The target is a tautomerase cis-CaaD-like domain-containing protein from the fungal group Pleosporineae, possibly represented here by a single domain. Its binding site is a helical surface, and the binder is a nanobody of 112 residues.

Target sequence: MPHYMVYHSCDISQQQYQAFASALTKLHCDLFSAPSAFVNITFLPSPSSSSTSTSSPTVHTFVGAHSHPTNFIHAHLRPRGPSNAPKLHTLVTTTMALWSEHIGTDSGRLDDVKALHNVFIFEDLVAGAEQGFVVPRAGGEGEWARENMGEFERREREGDEGMGRLVGELKAKMGE

Starting nanobody sequence: EVQLVESGGGLVQAGGSLRLSCVASGITISDKVMAWYRQPPGNERDWVATIFAKVTFSADSVKGRFTVSRDNAKNTLYLQMNSLEPEDTATYYCWDGSGYIWGQGTLVTVSS

Co-folded model of the target and the binder:
């Protein structure tokens, strides 16, 4: 249900995309008990310097009024209120550590092309729909899953592999 | 019920070392996000160090001096504190990120 937008000017391989996306998905689910099939991560590269095209860059970034390509993350989450501050702090700091583990560096330096310059959390996902389901309020995932399990299973029987993974995950948690 | 119990705090002279332990019951802490926080006297809780899966990291103020680890067989989180400074004086708390659970805290006092 969250959406992580990973904007990057550095080169990132497909293997790095997968490793970072898997780790960040697990982190989010650990912190917020969200179903993994509803965690969204989108990588948004700048125009590659290896391109032979004369096309204008699609992303222009300025820091302190100076042009600097950066790597940064915007996370859009459902509101959970101020008592959740330690989880949000952990999300920020651990995401920075996952970046240095899987993609780039931990320098934080503006002149390091592989540094993650910033991570900003937005508790602005007040309403939405995902995979044809209305998104529940934060904390309402359990009841939402029970109410929709029949539809999840119906779509699984019809060959929806994403619903099959969701059903398997939900049943494993119920067996705990 | 889920419980986190810290131990290992005490009085130590500057430059000394301590190892804090946090024993978890009611949950298995392997692969989960776990952290140490500290609350200096008269101040708010500050983040100290986090472990998540294979990744560990710490606040700049303790980097290179404090190391977080865990022993899955003992379901225990550790904080190794070296080169202690008077500014490290605080109550240290174990935190389970998934369940939003805090331990009771263990007091560390670093004398000059």

Both chains are numbered sequentially, without an antibody numbering scheme. The site combines target residues from Ala23 to Leu31 with others from Ser83 to Glu101, mixing leucines and threonines with charged side chains. All structures and effects on binding are a computer model's estimates, and none has been measured.

## Candidate 1: D31N + G97K + Y100H

In the starting binder, Asp31 of CDR1 makes a backbone hydrogen bond to target Lys26, and Gly97 of CDR3 makes one to Lys87. Tyr100, also in CDR3, bonds to the target's Ser83 backbone and lies against Ser83, Pro86 and Lys87.

The D31N + G97K + Y100H variant is predicted to bind the target far worse than the starting design. It cannot be placed reliably, so its contacts are unknown. A lysine beside target Lys87 could be repelled, and histidine has less reach than tyrosine, but neither effect is isolated.

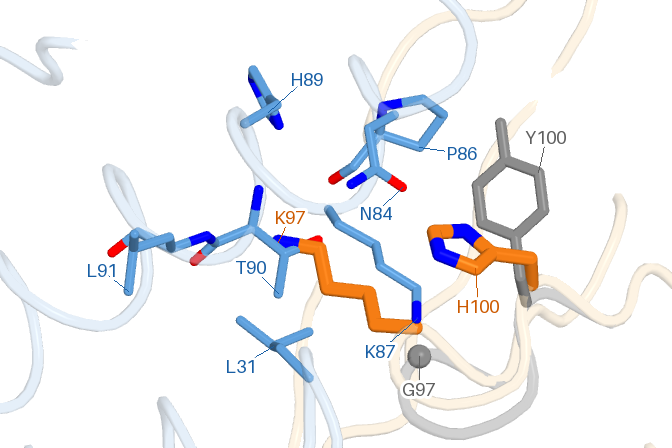
G97K + Y100H laid onto the earlier pose near target Leu31, Pro86, Lys87 and Thr90, with old side chains gray, new ones orange and target residues blue. Each close-up shows one of several predicted models, with close polar atoms joined by dashes; only those that persist from model to model count as bonds in the text.

## Candidate 2: K32Y

Binder Lys32, in CDR1, only grazes target Asp30. With K32Y, the binder likely ranks below the running best, which is still the starting design. The position of this variant is also uncertain. Losing a positive charge near the aspartate is a plausible cost, as is fitting in a bulky ring.

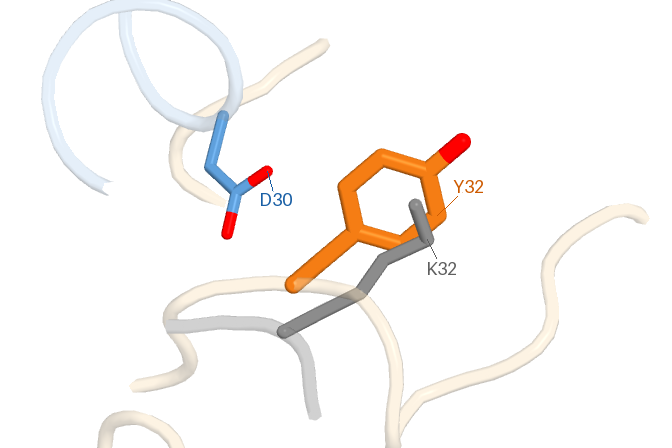
K32Y beside target Asp30.

## Candidate 3: S30E + S98G

Binder Ser30, in CDR1, has no lasting contact with the target, while Ser98, in CDR3, hydrogen-bonds through its backbone to Lys87. What S30E + S98G is predicted to produce is tighter binding, and the pair becomes part of the running best.

Glu30 stays clear of the target, and Gly98 keeps the backbone bond. Binder Asp31 gains packing and a salt bridge with Lys26, and Lys32 settles against target Asp30. The bond from Gly97 to Lys87 disappears, as does the contact of framework Trp102 with Pro86. Glycine may let the loop seat differently, although credit cannot be assigned to either edit.

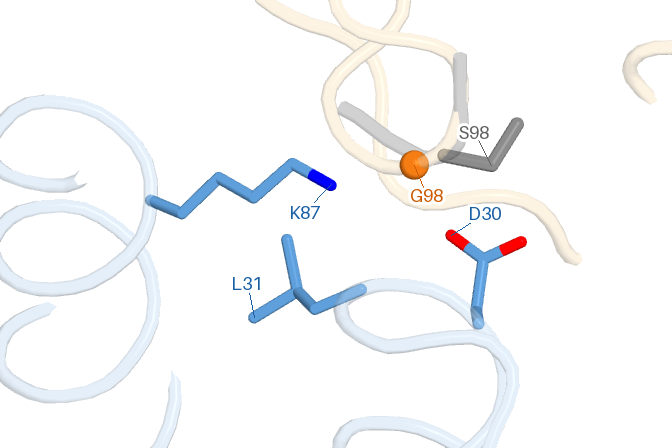
S98G with target Asp30, Leu31 and Lys87.

## Candidate 4: G97V

In the running best, Gly97 makes only marginal contact with target Leu31 and Lys87. The G97V variant is predicted to bind better, and the valine is carried forward.

Val97 packs against Leu31, Lys87 and Thr90. A compact nonpolar side chain appears to fill space that glycine leaves empty between the two parts of the site. The predicted gain comes even though binder Asp31 loses its packing and salt bridge with Lys26, and framework Trp47 leaves His89.

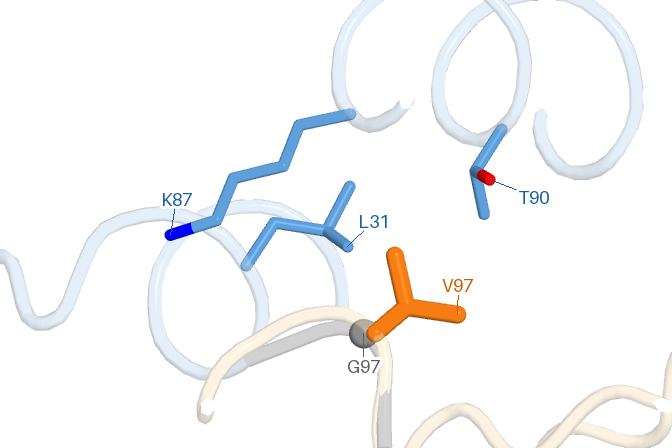
G97V among target Leu31, Lys87 and Thr90.

## Candidate 5: F52Y + F57Q + W95T

In CDR2, Phe52 rests on target Lys26, Leu27, Thr94 and Leu98, and Phe57 covers Thr93, Thr94 and Ala97. Trp95 of CDR3 lies against Pro86. With F52Y + F57Q + W95T, the binder likely ranks far below the running best.

Tyr52 hydrogen-bonds to target Asp30 and the backbone of Lys26 and Leu27, but no longer packs on Leu98. Gln57 touches only Thr93, and Thr95 has no stable contact. Binder Lys32 and Val33 lose their bonds to Asp30, while Val33 and Trp47 gain some packing. The new polar contacts seem a poor exchange for the lost ones, though the responsible edit is unclear.

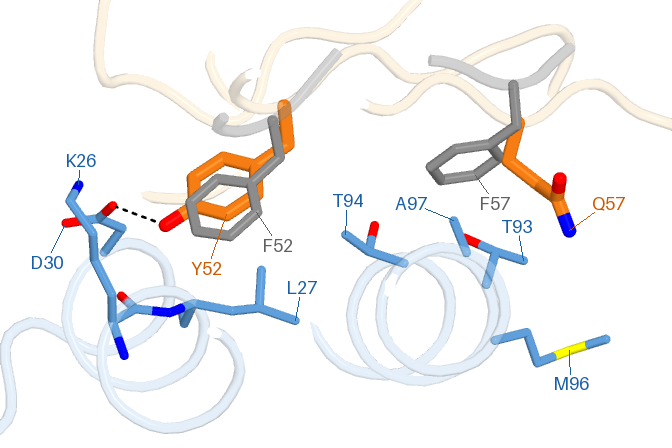
F52Y + F57Q with target Lys26, Leu27, Asp30, Thr93, Thr94 and Ala97.

## Candidate 6: F57L

This edit changes only binder Phe57, whose ring spans target Thr93, Thr94 and Ala97. What F57L is expected to produce is essentially unaltered binding, and it is not kept. Leu57 retains only Thr93, which suggests that the ring's wider coverage adds little.

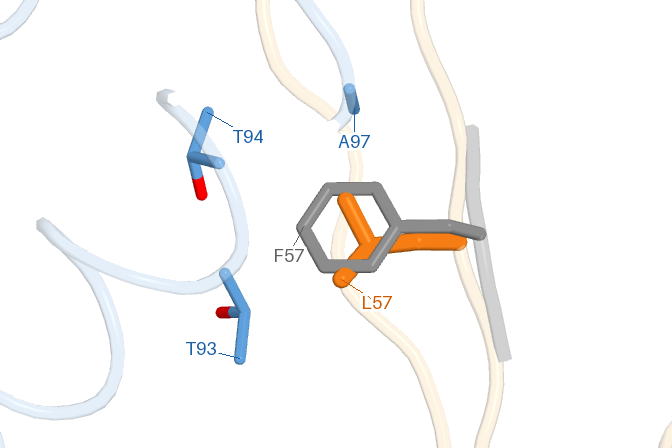
F57L next to target Thr93, Thr94 and Ala97.

## Candidate 7: V97M

Binder Val97 sits against target Leu31, Lys87 and Thr90. The V97M variant is expected to bind far worse, so valine stays.

Met97 touches the same residues, but binder Trp95 comes away from Pro86, and binder Asp96 moves close to the like-charged target Asp30. A regained salt bridge from Asp31 to Lys26 does not appear to compensate. The longer side chain may overfill the space and displace the surrounding loop.

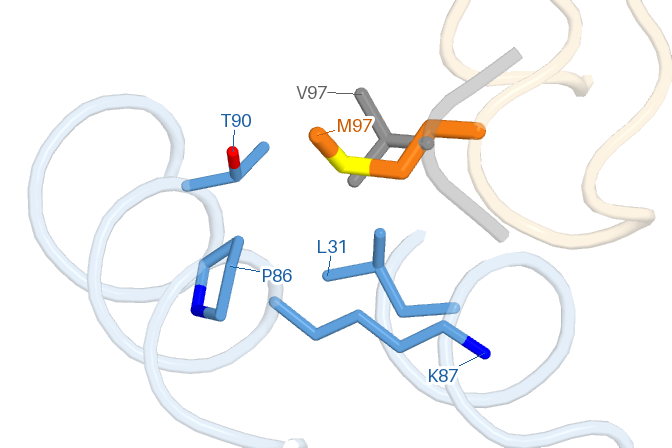
V97M with target Leu31, Pro86, Lys87 and Thr90.

## Candidate 8: D31E

Binder Asp31 now only brushes target Asp30. With D31E, the binder likely ranks alongside the running best, which is retained. Glu31 has the same faint contact, consistent with a peripheral position where a longer acidic side chain gains nothing.

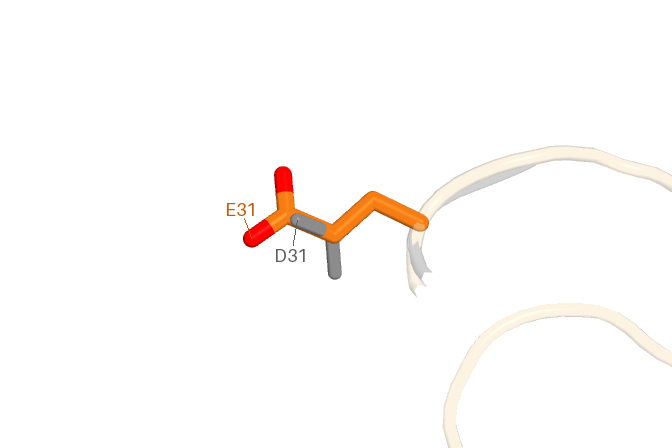
D31E, with no target residue near enough to be drawn.

## Candidate 9: F52A

Binder Phe52 bridges the two parts of the site, contacting Lys26 and Leu27 on one side and Thr94 and Leu98 on the other. What F52A is predicted to produce is much weaker binding, and the phenylalanine stays.

Ala52 scarcely reaches Thr94, and binder Lys32 loses its packing and salt bridge with Asp30. Trp47 regains His89 and Tyr100 regains its bond to Ser83, apparently without making up the loss. This single edit points to the ring as a hydrophobic anchor between the target's leucines.

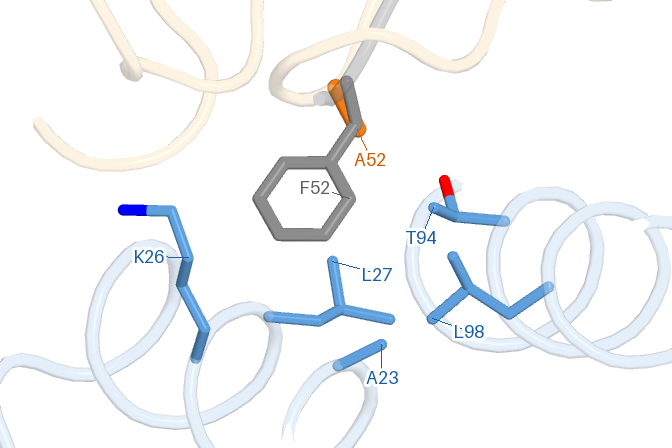
F52A with target Ala23, Lys26, Leu27, Thr94 and Leu98.

## Candidate 10: V33T + K54R + F57A

Val33 of CDR1 packs on target Leu31 and makes a backbone hydrogen bond to Asp30. In CDR2, Lys54 is at the edge of contact with Glu101, and Phe57 covers Thr93, Thr94 and Ala97. The V33T + K54R + F57A variant is predicted to bind better and becomes the running best.

Thr33, similar in shape to valine, preserves the old contacts and adds a side-chain hydrogen bond to Asp30. Arg54 forms a salt bridge with Glu101, while Ala57 keeps only Thr93. Binder Trp47 gains packing on His89 and Thr93, and Tyr100 bonds to the Ser83 backbone. Better pairing with the target's acidic residues is a plausible explanation, but the individual contributions are unresolved.

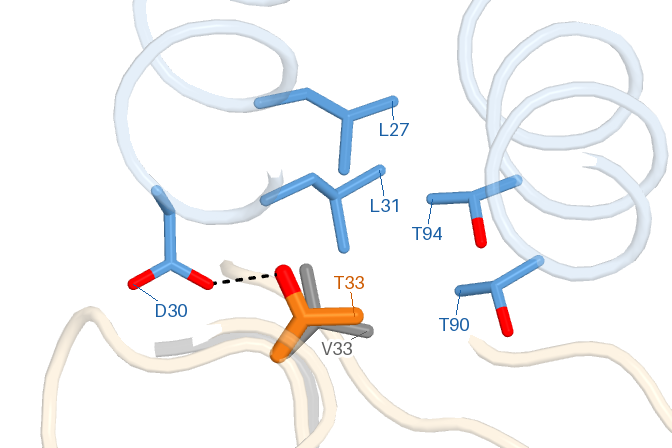
V33T with target Leu27, Asp30, Leu31, Thr90 and Thr94.

## Candidate 11: W95F

Binder Trp95 lies against target Pro86. With W95F, the binder likely ranks level with the running best, and tryptophan is retained. Phe95 keeps the contact, while binder Tyr100 shifts its packing from Lys87 to Pro86. Either aromatic ring seems adequate against the proline.

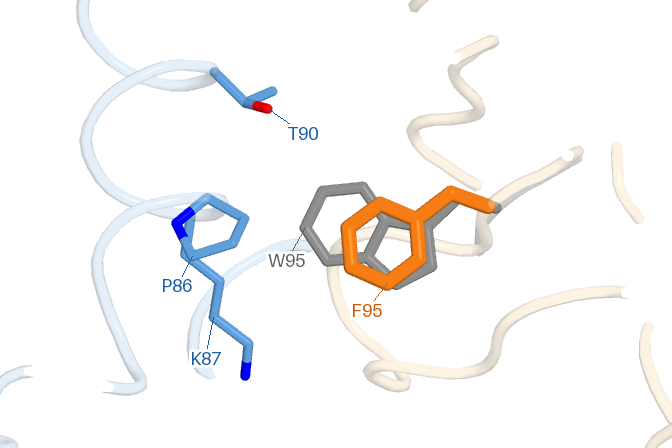
W95F near target Pro86, Lys87 and Thr90.

## Candidate 12: D31E + S58Y

Binder Asp31 grazes target Asp30, and Ser58 of CDR2 makes no consistent contact. What D31E + S58Y is expected to produce is little change in binding, and neither edit is kept. Glu31 remains marginal and Tyr58 finds no steady partner, so both probably lie outside the working interface.

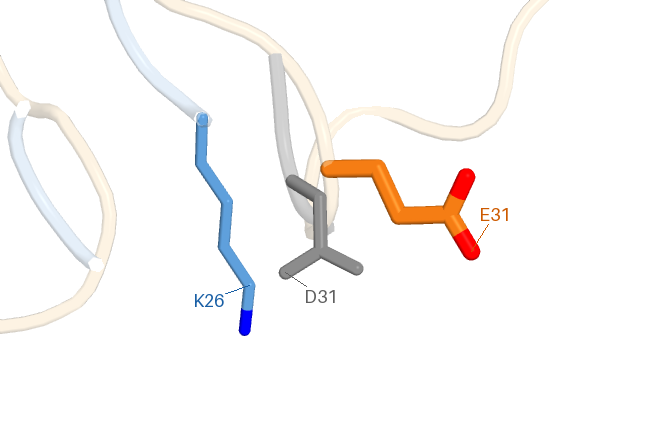
D31E near target Lys26.

## Candidate 13: D31G + T50S + V97I

Binder Asp31 lightly touches target Asp30, Thr50 of CDR2 just reaches Thr90 and Thr94, and Val97 packs on Leu31, Lys87 and Thr90. The D31G + T50S + V97I variant is predicted to bind far worse and is set aside.

Gly31 and Ile97 keep their predecessors' contacts, and Ser50 loses only a faint one, so the contacts do not explain the drop. Crowding by isoleucine would agree with the methionine result, but a looser CDR1 or the missing methyl group at position 50 could also contribute.

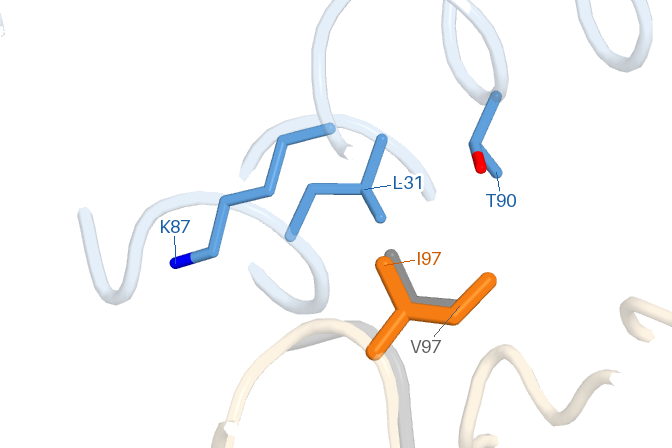
V97I among target Leu31, Lys87 and Thr90.

## Candidate 14: D31E

D31E is tested alone again, now with Thr33, Arg54 and Ala57 in place, and binder Asp31 still only skims target Asp30. With this edit, the binder likely ranks alongside the running best, which stays unchanged. Glu31 adds no contact, again suggesting that the two acids are interchangeable here.

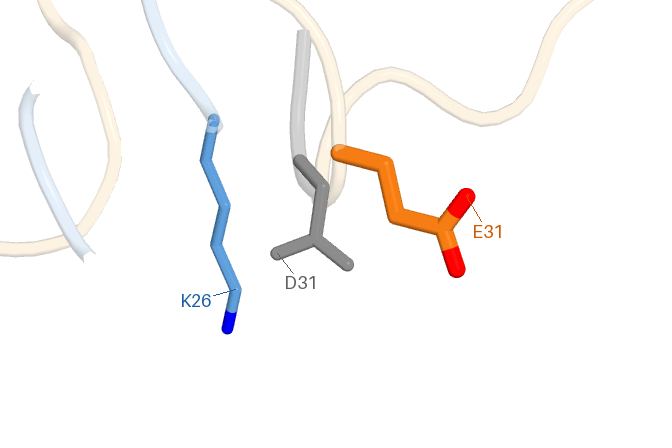
D31E with target Lys26.

## Candidate 15: R54K + A57F + G98S

These edits restore starting residues. Binder Arg54 pairs with target Glu101, Ala57 touches Thr93, and Gly98 bonds through its backbone to Lys87. What R54K + A57F + G98S is predicted to produce is much weaker binding, and the reversions are not kept.

Lys54 has no steady target contact, binder Lys32 loses its salt bridge to Asp30, and Tyr100 loses its bond to Ser83. Phe57 recovers Thr94 and Ala97, and Ser98 keeps its bond while adding contact with Leu31. The lost polar interactions seem to outweigh the extra packing, although no single reversion can be blamed.

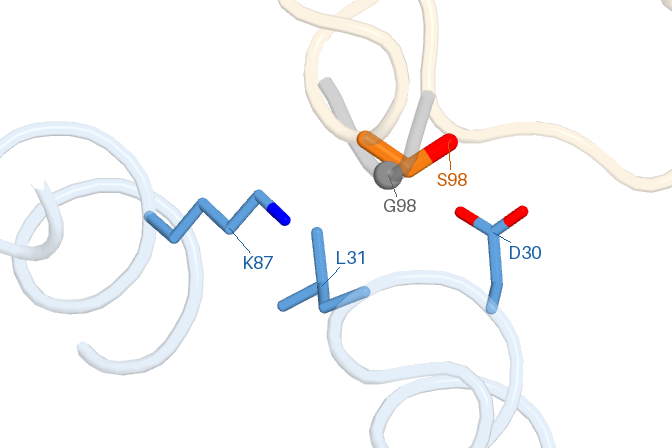
G98S with target Asp30, Leu31 and Lys87.

## The best design and what the predictions favor

The overall best is candidate 10, which carries S30E + V33T + K54R + F57A + G97V + S98G. It is predicted to bind far better than the starting design, and its interface is modelled with confidence.

Final nanobody sequence: EVQLVESGGGLVQAGGSLRLSCVASGITIEDKTMAWYRQPPGNERDWVATIFARVTASADSVKGRFTVSRDNAKNTLYLQMNSLEPEDTATYYCWDVGGYIWGQGTLVTVSS

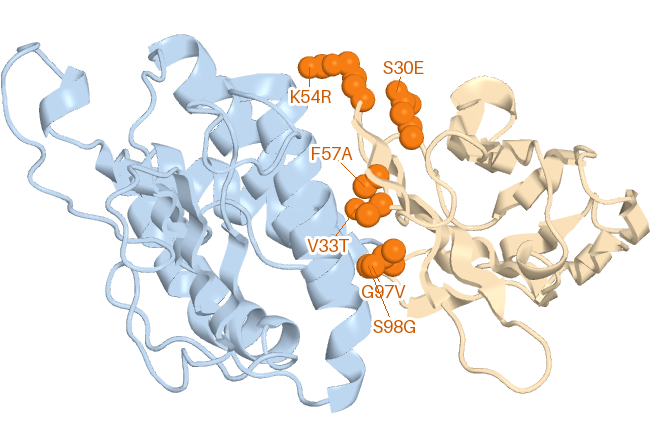
The final complex, with the target pale blue, the binder pale orange and side chains that differ from the start as orange spheres.

The predictions favor nonpolar contacts that bridge the two parts of the site. The clearest evidence is for phenylalanine at binder position 52, against target Leu27 and Leu98, and valine at 97, against Leu31, Lys87 and Thr90. An aromatic residue at 95 suits Pro86. Trp47, Val55 and Tyr100 also pack against the target, though none is tested alone.

Around this core, the favored design meets target Asp30 with Lys32 and Thr33, pairs Glu101 with Arg54, and bonds to Lys87 through the backbone of Gly98. Support for Thr33, Arg54 and Gly98 comes only from combined edits. Position 57 tolerates a smaller side chain, and position 31 accepts either acid.

The predictions disfavor stripping the ring from position 52, replacing Lys32 with tyrosine, and using the side chains larger than valine tried at 97, of which only methionine is tested alone.